The starting design was a 90-residue helical minibinder that sat with its third and fourth helices against its target, a phosphopantetheine-binding protein from Herbaspirillum. All structures here were computed, so every effect on binding is a prediction rather than a measurement.

Target sequence: MEWINIINEVVPYTMGGARNGVKLTGEEESFYDVGLDSLDVAALSVYLCEVLAVPPSVERNGDLGNIADMIAFLDQHAVRRNLTVPQIRALLD

Starting binder sequence: MSEEELEKYRERLENAESKEELREEMEKIKEEFLEKVRENKGDQETSEEFKEVLQVFVEKAGGDKELEKVAVEALIEVLQERFELREAAQ

Predicted structure:
Amino acid sequence: MEWINIINEVVPYTMGGARNGVKLTGEEESFYDVGLDSLDVAALSVYLCEVLAVPPSVERNGDLGNIADMIAFLDQHAVRRNLTVPQIRALLD
Amino acid sequence: MSEEELEKYRERLENAESKEELREEMEKIKEEFLEKVRENKGDQETSEEFKEVLQVFVEKAGGDKELEKVAVEALIEVLQERFELREAAQ
């Protein structure tokens, strides 16, 4: 599953993501440009780390408001892979 | 949370007379929410209520970047505690 698809399944769990109906195509540069605030980005990062089993000891380098930086972070640190949509929802609900 | 409950947090944050007092009050509120999360074993509603309070804090912070960082770090801490407790409860 592409990282954009996983992000699109998780972003509705943020207040800003739900409110703005955020759906990324892969052309966007910043989460802030699509209506998320800094609290939304923080929540998004924690939700993605939970879903992908990124250890809590992994330091978040830089501002993950840049979507490419978030994707690079997930690609580098994700432990749990090959998730289905129901599995993602079970972990976050 | 009820509007009455949220208003109580708003009053606590508005009573702060400096940025240092505002940070200190937010730290107290964070510890209260960490305790709530522990009591309810990581309930989703508790972390969502904390985000509502943090939005008030960020509004009061008036664009101060260091205070926004305090809010971001506090949210991360409460959310990580929530998921850690849910895992332990399985």

From the binder's helix 3, Lys51 and Leu54 rested on target Leu39, and Lys51 also formed a salt bridge with target Asp40. Along helix 4, Val72, Leu75, Ile76, Leu79 and Phe83 laid a nonpolar stripe over the target's helical stretch from Ser38 to Glu50. Binder Arg82 and Arg86 hydrogen-bonded to the backbone of the target's last residues, Leu92 and Asp93, respectively.

The first mutant, bearing phenylalanine in place of Leu54, valine in place of Ala71 and glutamate in place of Arg82, was predicted to underperform the starting design by a wide margin. Leu54 had leaned on target Leu39, Ala71 had grazed it, and Arg82 had held the backbone of target Leu92. The mutant could not be placed reliably on the target, leaving no new contacts to inspect. Crowding and a lost hydrogen bond donor were both plausible causes.

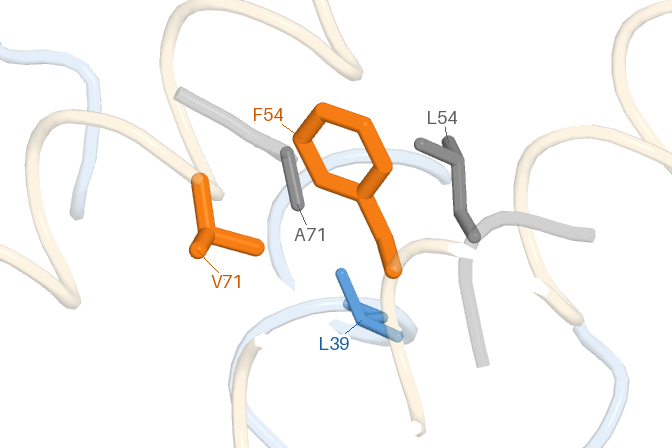
Phenylalanine in place of Leu54 and valine in place of Ala71 near target Leu39, with old side chains gray, new ones orange and target residues blue. Dashes in these pictures mark polar contacts in a single prediction; the discussion ignores those that don't recur across predictions.

Leucine in place of Met26 and alanine in place of Lys51 were evaluated together, and the predicted effect on binding was favorable. Position 26, in helix 2, had no lasting target contact either way. Position 51 gave up target Leu39 and the salt bridge to target Asp40, and its new methyl group settled against target Met15. That salt bridge was apparently dispensable, although neither mutation could be credited alone. Both were kept, and this mutant became the current lead.

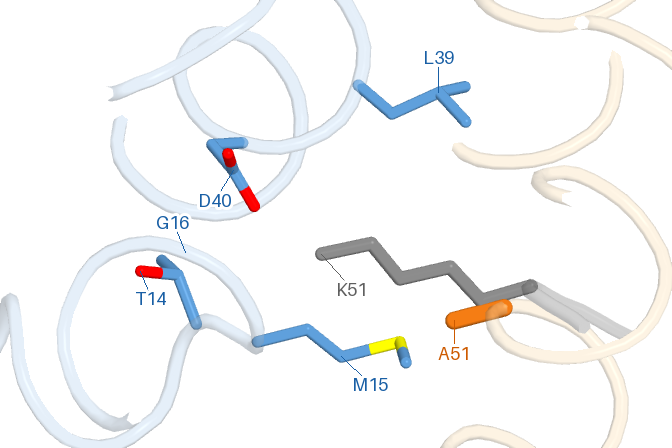
Alanine in place of Lys51, with target Met15, Leu39 and Asp40.

Per the model, binding moved upward with leucine in place of Lys36, lysine in place of Asn40 and leucine in place of Glu81. The first two sat in helix 2 and the third in helix 4, and none engaged the target consistently before or after, so the contacts did not explain the gain. Leucine and lysine suit helices, which may have helped the binder's own fold. All three mutations joined the current lead.

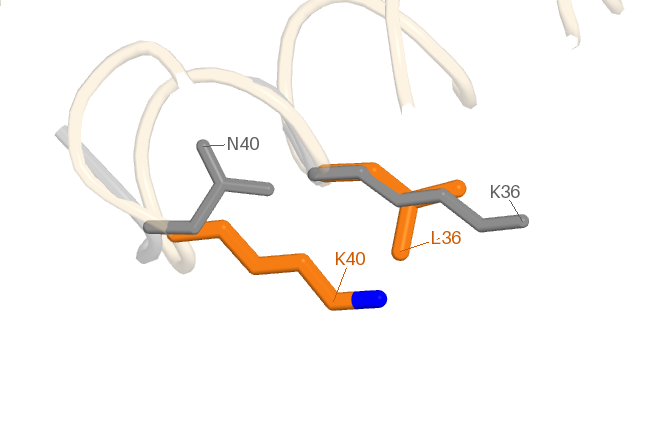
Leucine in place of Lys36 and lysine in place of Asn40, with no target residue near enough to draw.

The binder bearing proline in place of Leu54 and lysine in place of Glu68 fell far short of the current lead in predicted binding. The original residues had touched target Leu39 and Ser38, respectively, and the mutant yielded no trustworthy complex. Proline lacks the backbone NH that a helix needs, so distortion of helix 3 was a reasonable suspect, but the charge reversal in helix 4 could also have contributed.

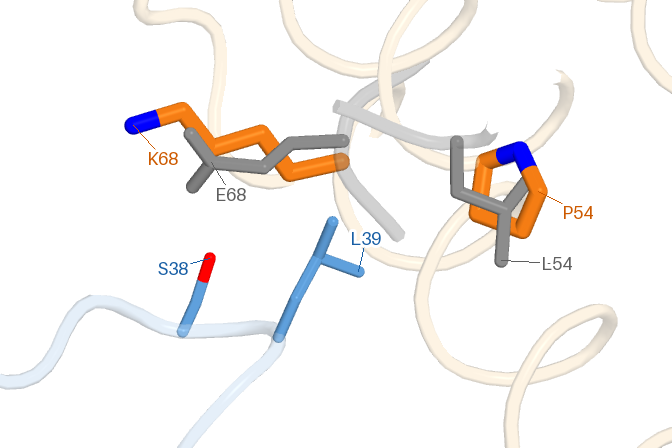
Lysine in place of Glu68 and proline in place of Leu54, with target Ser38 and Leu39.

For leucine in place of Glu52, isoleucine in place of Leu79 and methionine in place of Phe83, the computed verdict was unfavorable. Glu52, in helix 3, had lain against target Met15, which leucine only brushed. Ile79 retained target Ala43, Val46 and Tyr47, while Met83 kept target Tyr47, Glu50 and Leu92 but lost Val46. Among other shifts, binder Val58 left target Leu39. A flexible methionine may have covered this patch less well than a broad aromatic ring, though its effect was not isolated.

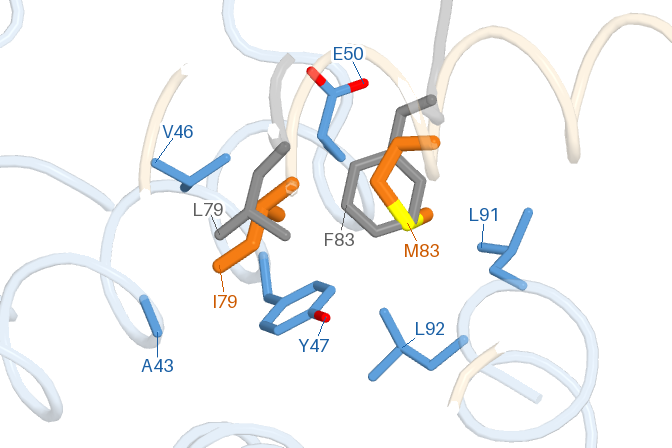
Methionine in place of Phe83 and isoleucine in place of Leu79, with target Ala43, Val46, Tyr47, Glu50 and Leu92.

With tyrosine in place of Ala71, modelled binding moved sharply downward. Alanine had only skimmed target Leu39 from helix 4, whereas tyrosine packed against it and hydrogen-bonded to target Ser38, as binder Glu68 now did too. These added contacts did not account for the loss. Perhaps the large ring was hard to accommodate where a methyl group had been.

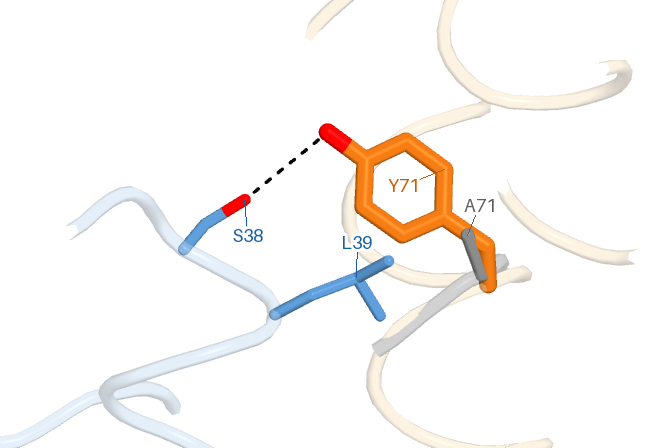
Tyrosine in place of Ala71, beside target Ser38 and Leu39.

The mutant with methionine back in place of Leu26, leucine in place of Ala51 and lysine in place of Glu68 was predicted to underperform the current lead badly. Position 26 stayed out of the interface. Leu51 pressed on target Met15, which Ala51 touched only lightly in the current lead, but binder Glu52 lost its own contact there. Lys68 largely withdrew from target Ser38. Both mutants containing Lys68 had thus fared very poorly, which cast suspicion on it without proving it responsible.

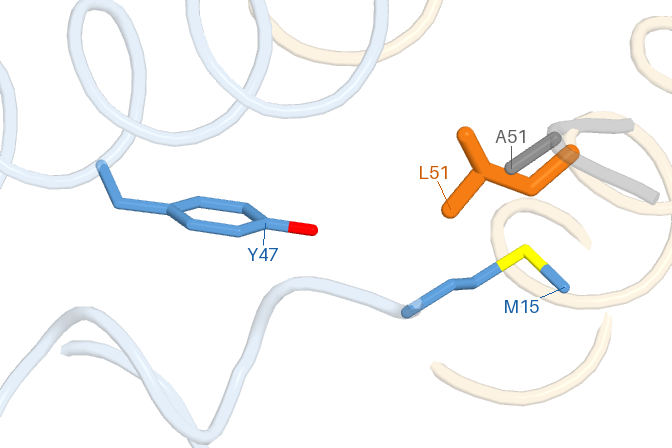
Leucine in place of Ala51, with target Met15 and Tyr47.

Aspartate in place of Arg82 and histidine in place of Phe83 were assessed as a pair, and the prediction was strongly unfavorable. Asp82 lost the hydrogen bond to the backbone of target Leu92. His83 kept only target Glu50, giving up the Val46, Tyr47 and Leu92 that phenylalanine had covered. Binder Gln44 and Arg86 also let go of target Asp93. A short acid and a smaller, more polar ring seemed to loosen this whole end of the interface.

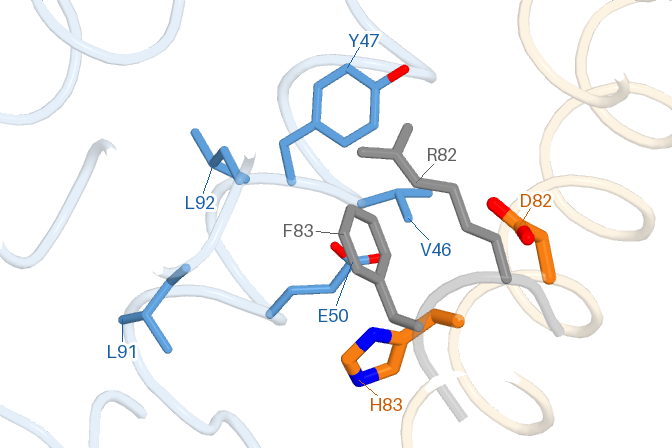
Histidine in place of Phe83 and aspartate in place of Arg82, with target Val46, Tyr47, Glu50 and Leu92.

Expected binding dropped steeply with glutamate in place of Ala71 and serine in place of Arg82. No dependable binding arrangement emerged, so only the old contacts offered clues. Serine was probably too short to reach the backbone of target Leu92, and glutamate would have brought a charge beside the greasy target Leu39.

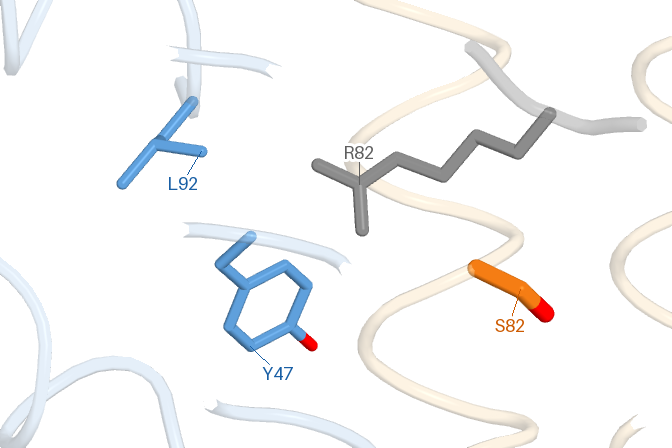
Serine in place of Arg82, laid onto the earlier design's pose, with target Tyr47 and Leu92.

The binder bearing asparagine in place of Arg86 underperformed the current lead in the prediction. Arginine had hydrogen-bonded to the backbone of target Asp93, while the shorter asparagine found no stable partner. Binder Gln44 also lost target Asp93, and binder Glu52 and Gln55 left target Met15. Closer packing of binder Ala51 on that methionine and a new hydrogen bond from binder Arg82 to target Tyr47 evidently did not compensate, suggesting that arginine's reach mattered.

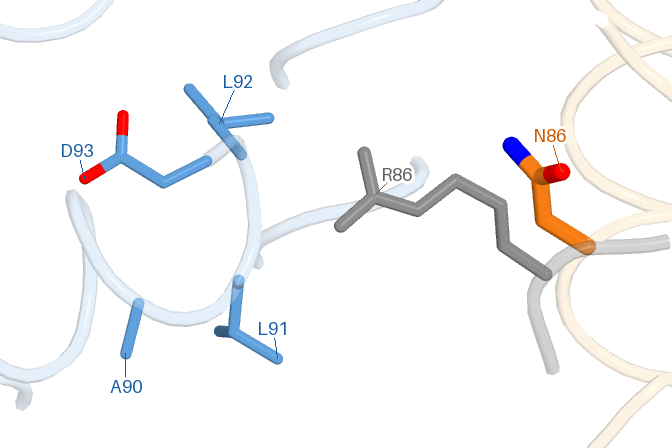
Asparagine in place of Arg86, with target Ala90, Leu91, Leu92 and Asp93.

On isoleucine in place of Leu79 together with asparagine in place of Arg82, the computed call was heavily unfavorable. Ile79 still met target Ala43, Val46 and Tyr47, but Asn82 no longer reached target Leu92. Binder Gln44 shifted from target Asp93 to target Tyr13 and Tyr47, and binder Val72 left target Ser38. The missing backbone bond was a likely cause, although isoleucine branches closer to the main chain than leucine and might have fitted less well.

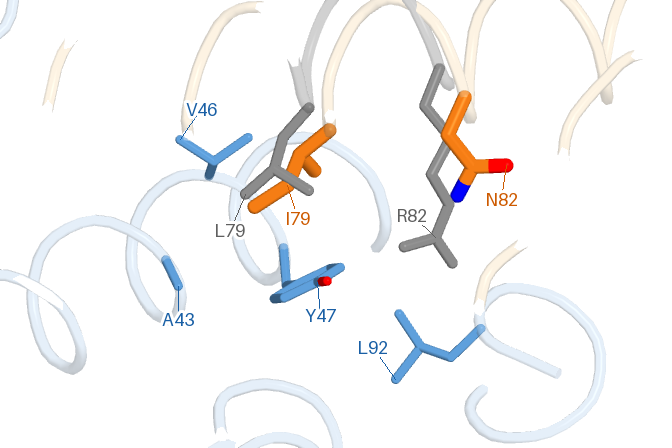
Isoleucine in place of Leu79 and asparagine in place of Arg82, with target Ala43, Val46, Tyr47 and Leu92.

Per the model, glutamate in place of Arg86 moved binding downward. The bond to the backbone of target Asp93 disappeared, as did the one from binder Arg82 to target Leu92. Glutamate cannot donate a hydrogen bond as arginine does, and the target's acidic end may have repelled it. Since neutral asparagine had also lost ground, the simplest reading was that removing arginine was itself costly.

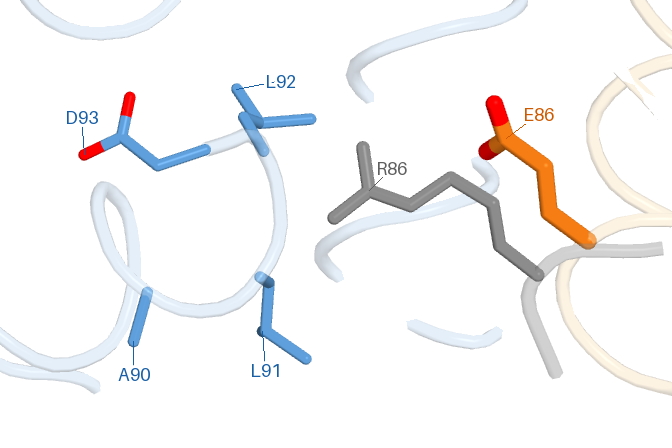
Glutamate in place of Arg86, with target Ala90 through Asp93.

The binder bearing glutamate in place of Gln44 was predicted to perform much like the current lead. This helix 3 residue still lay against target Asp93, but now put one negative charge near another. Any repulsion was apparently small or offset, perhaps because the similarly shaped side chain preserved the packing. The mutation was not kept.

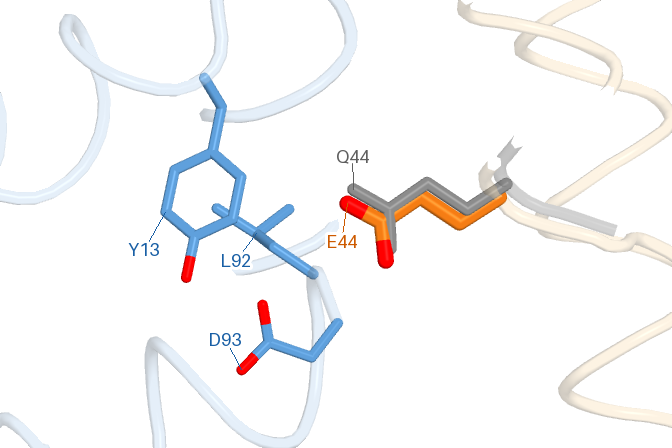
Glutamate in place of Gln44, with target Tyr13, Leu92 and Asp93.

Leucine in place of Lys30, arginine in place of Val58 and glutamine in place of Leu79 were evaluated together, and the prediction was very unfavorable. Position 30, in helix 2, remained outside the interface. Arg58, in helix 3, kept target Leu39 and added a salt bridge to target Asp37. Gln79 hydrogen-bonded to target Tyr47 but abandoned target Ala43 and Val46, and binder Arg82 lost its backbone bond. The new polar contacts seemed a poor exchange for nonpolar packing, though no single mutation could be blamed.

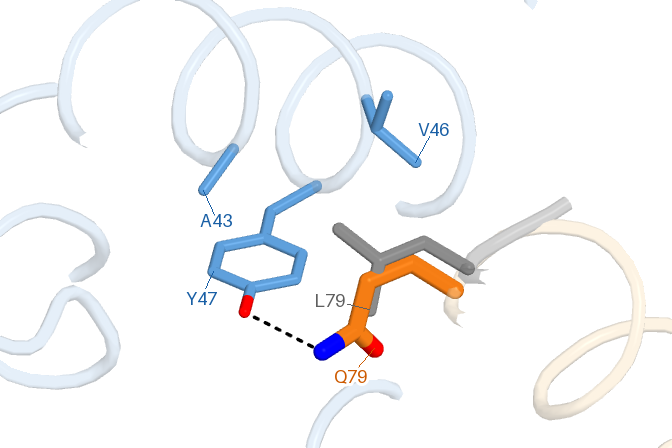
Glutamine in place of Leu79, with target Ala43, Val46 and Tyr47.

With isoleucine in place of Leu54, computed binding fell far below that of the current lead. Both side chains rested on target Leu39, so the contacts left the drop unexplained. Isoleucine's branching next to the backbone may have disturbed helix 3 or its packing. Because this mutation came alone, it suggested that the position needed leucine's shape as well as its hydrophobicity.

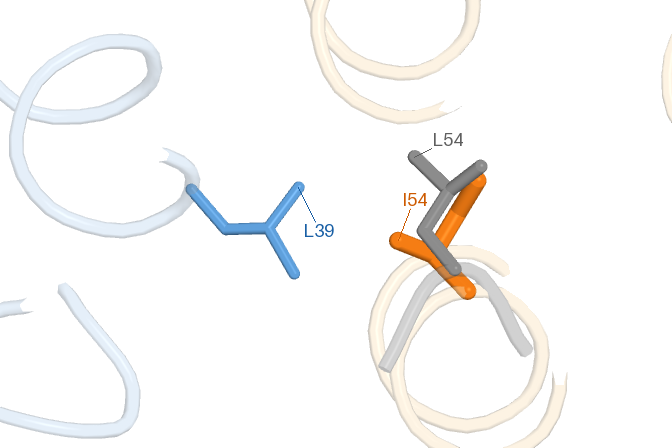
Isoleucine in place of Leu54, beside target Leu39.

The binder bearing lysine in place of Gln44 was predicted to outperform the current lead. Lysine preserved the contact with target Asp93, added a salt bridge to it and also lay against target Tyr13. Its positive tip and long aliphatic stem plausibly suited an acid and an aromatic ring, respectively. Since glutamate had made little difference here, the extra packing may have mattered alongside charge. The mutation was kept.

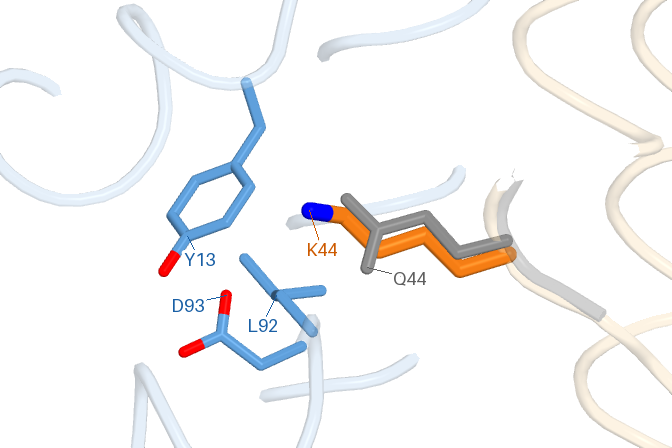
Lysine in place of Gln44, with target Tyr13, Leu92 and Asp93.

That mutant was the best design overall, differing from the start by Leu26, Leu36, Lys40, Lys44, Ala51 and Leu81. Its predicted binding was far better than the starting design's, and its interface was modelled with confidence.

Final binder sequence: MSEEELEKYRERLENAESKEELREELEKIKEEFLELVREKKGDKETSEEFAEVLQVFVEKAGGDKELEKVAVEALIEVLQLRFELREAAQ

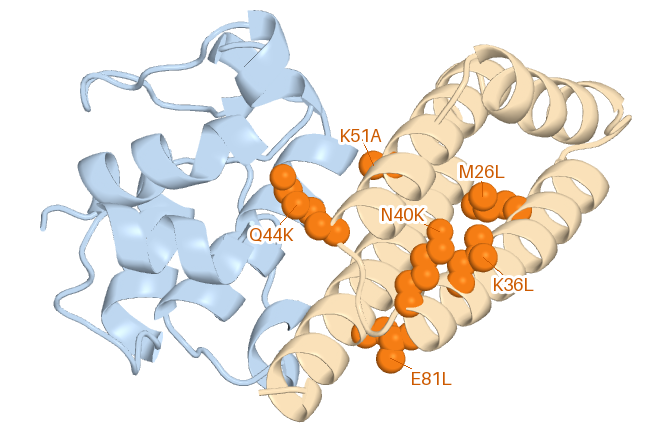
The whole final complex, with the target pale blue, the binder pale orange and side chains that differ from the start as orange spheres.

For this target, the predictions favored a closely fitted nonpolar face. Binder Leu54, Val58 and Leu75 gathered around target Leu39, while binder Ile76, Leu79 and Phe83 covered target Ala42, Ala43, Val46 and Tyr47. Single mutations supported leucine at 54 and a small alanine at 71. The case for leucine at 79, phenylalanine at 83 and alanine at 51, facing target Met15, rested on combined mutations. At the target's C-terminal end, the predictions favored long, positively charged side chains: arginines at binder positions 82 and 86 to hydrogen-bond with the backbone, and lysine at 44 to pair with target Asp93. They argued against shortening those arginines, reshaping Leu54, adding bulk at 71 or putting polar residues at 79 and 83, even when a mutant appeared to gain contacts.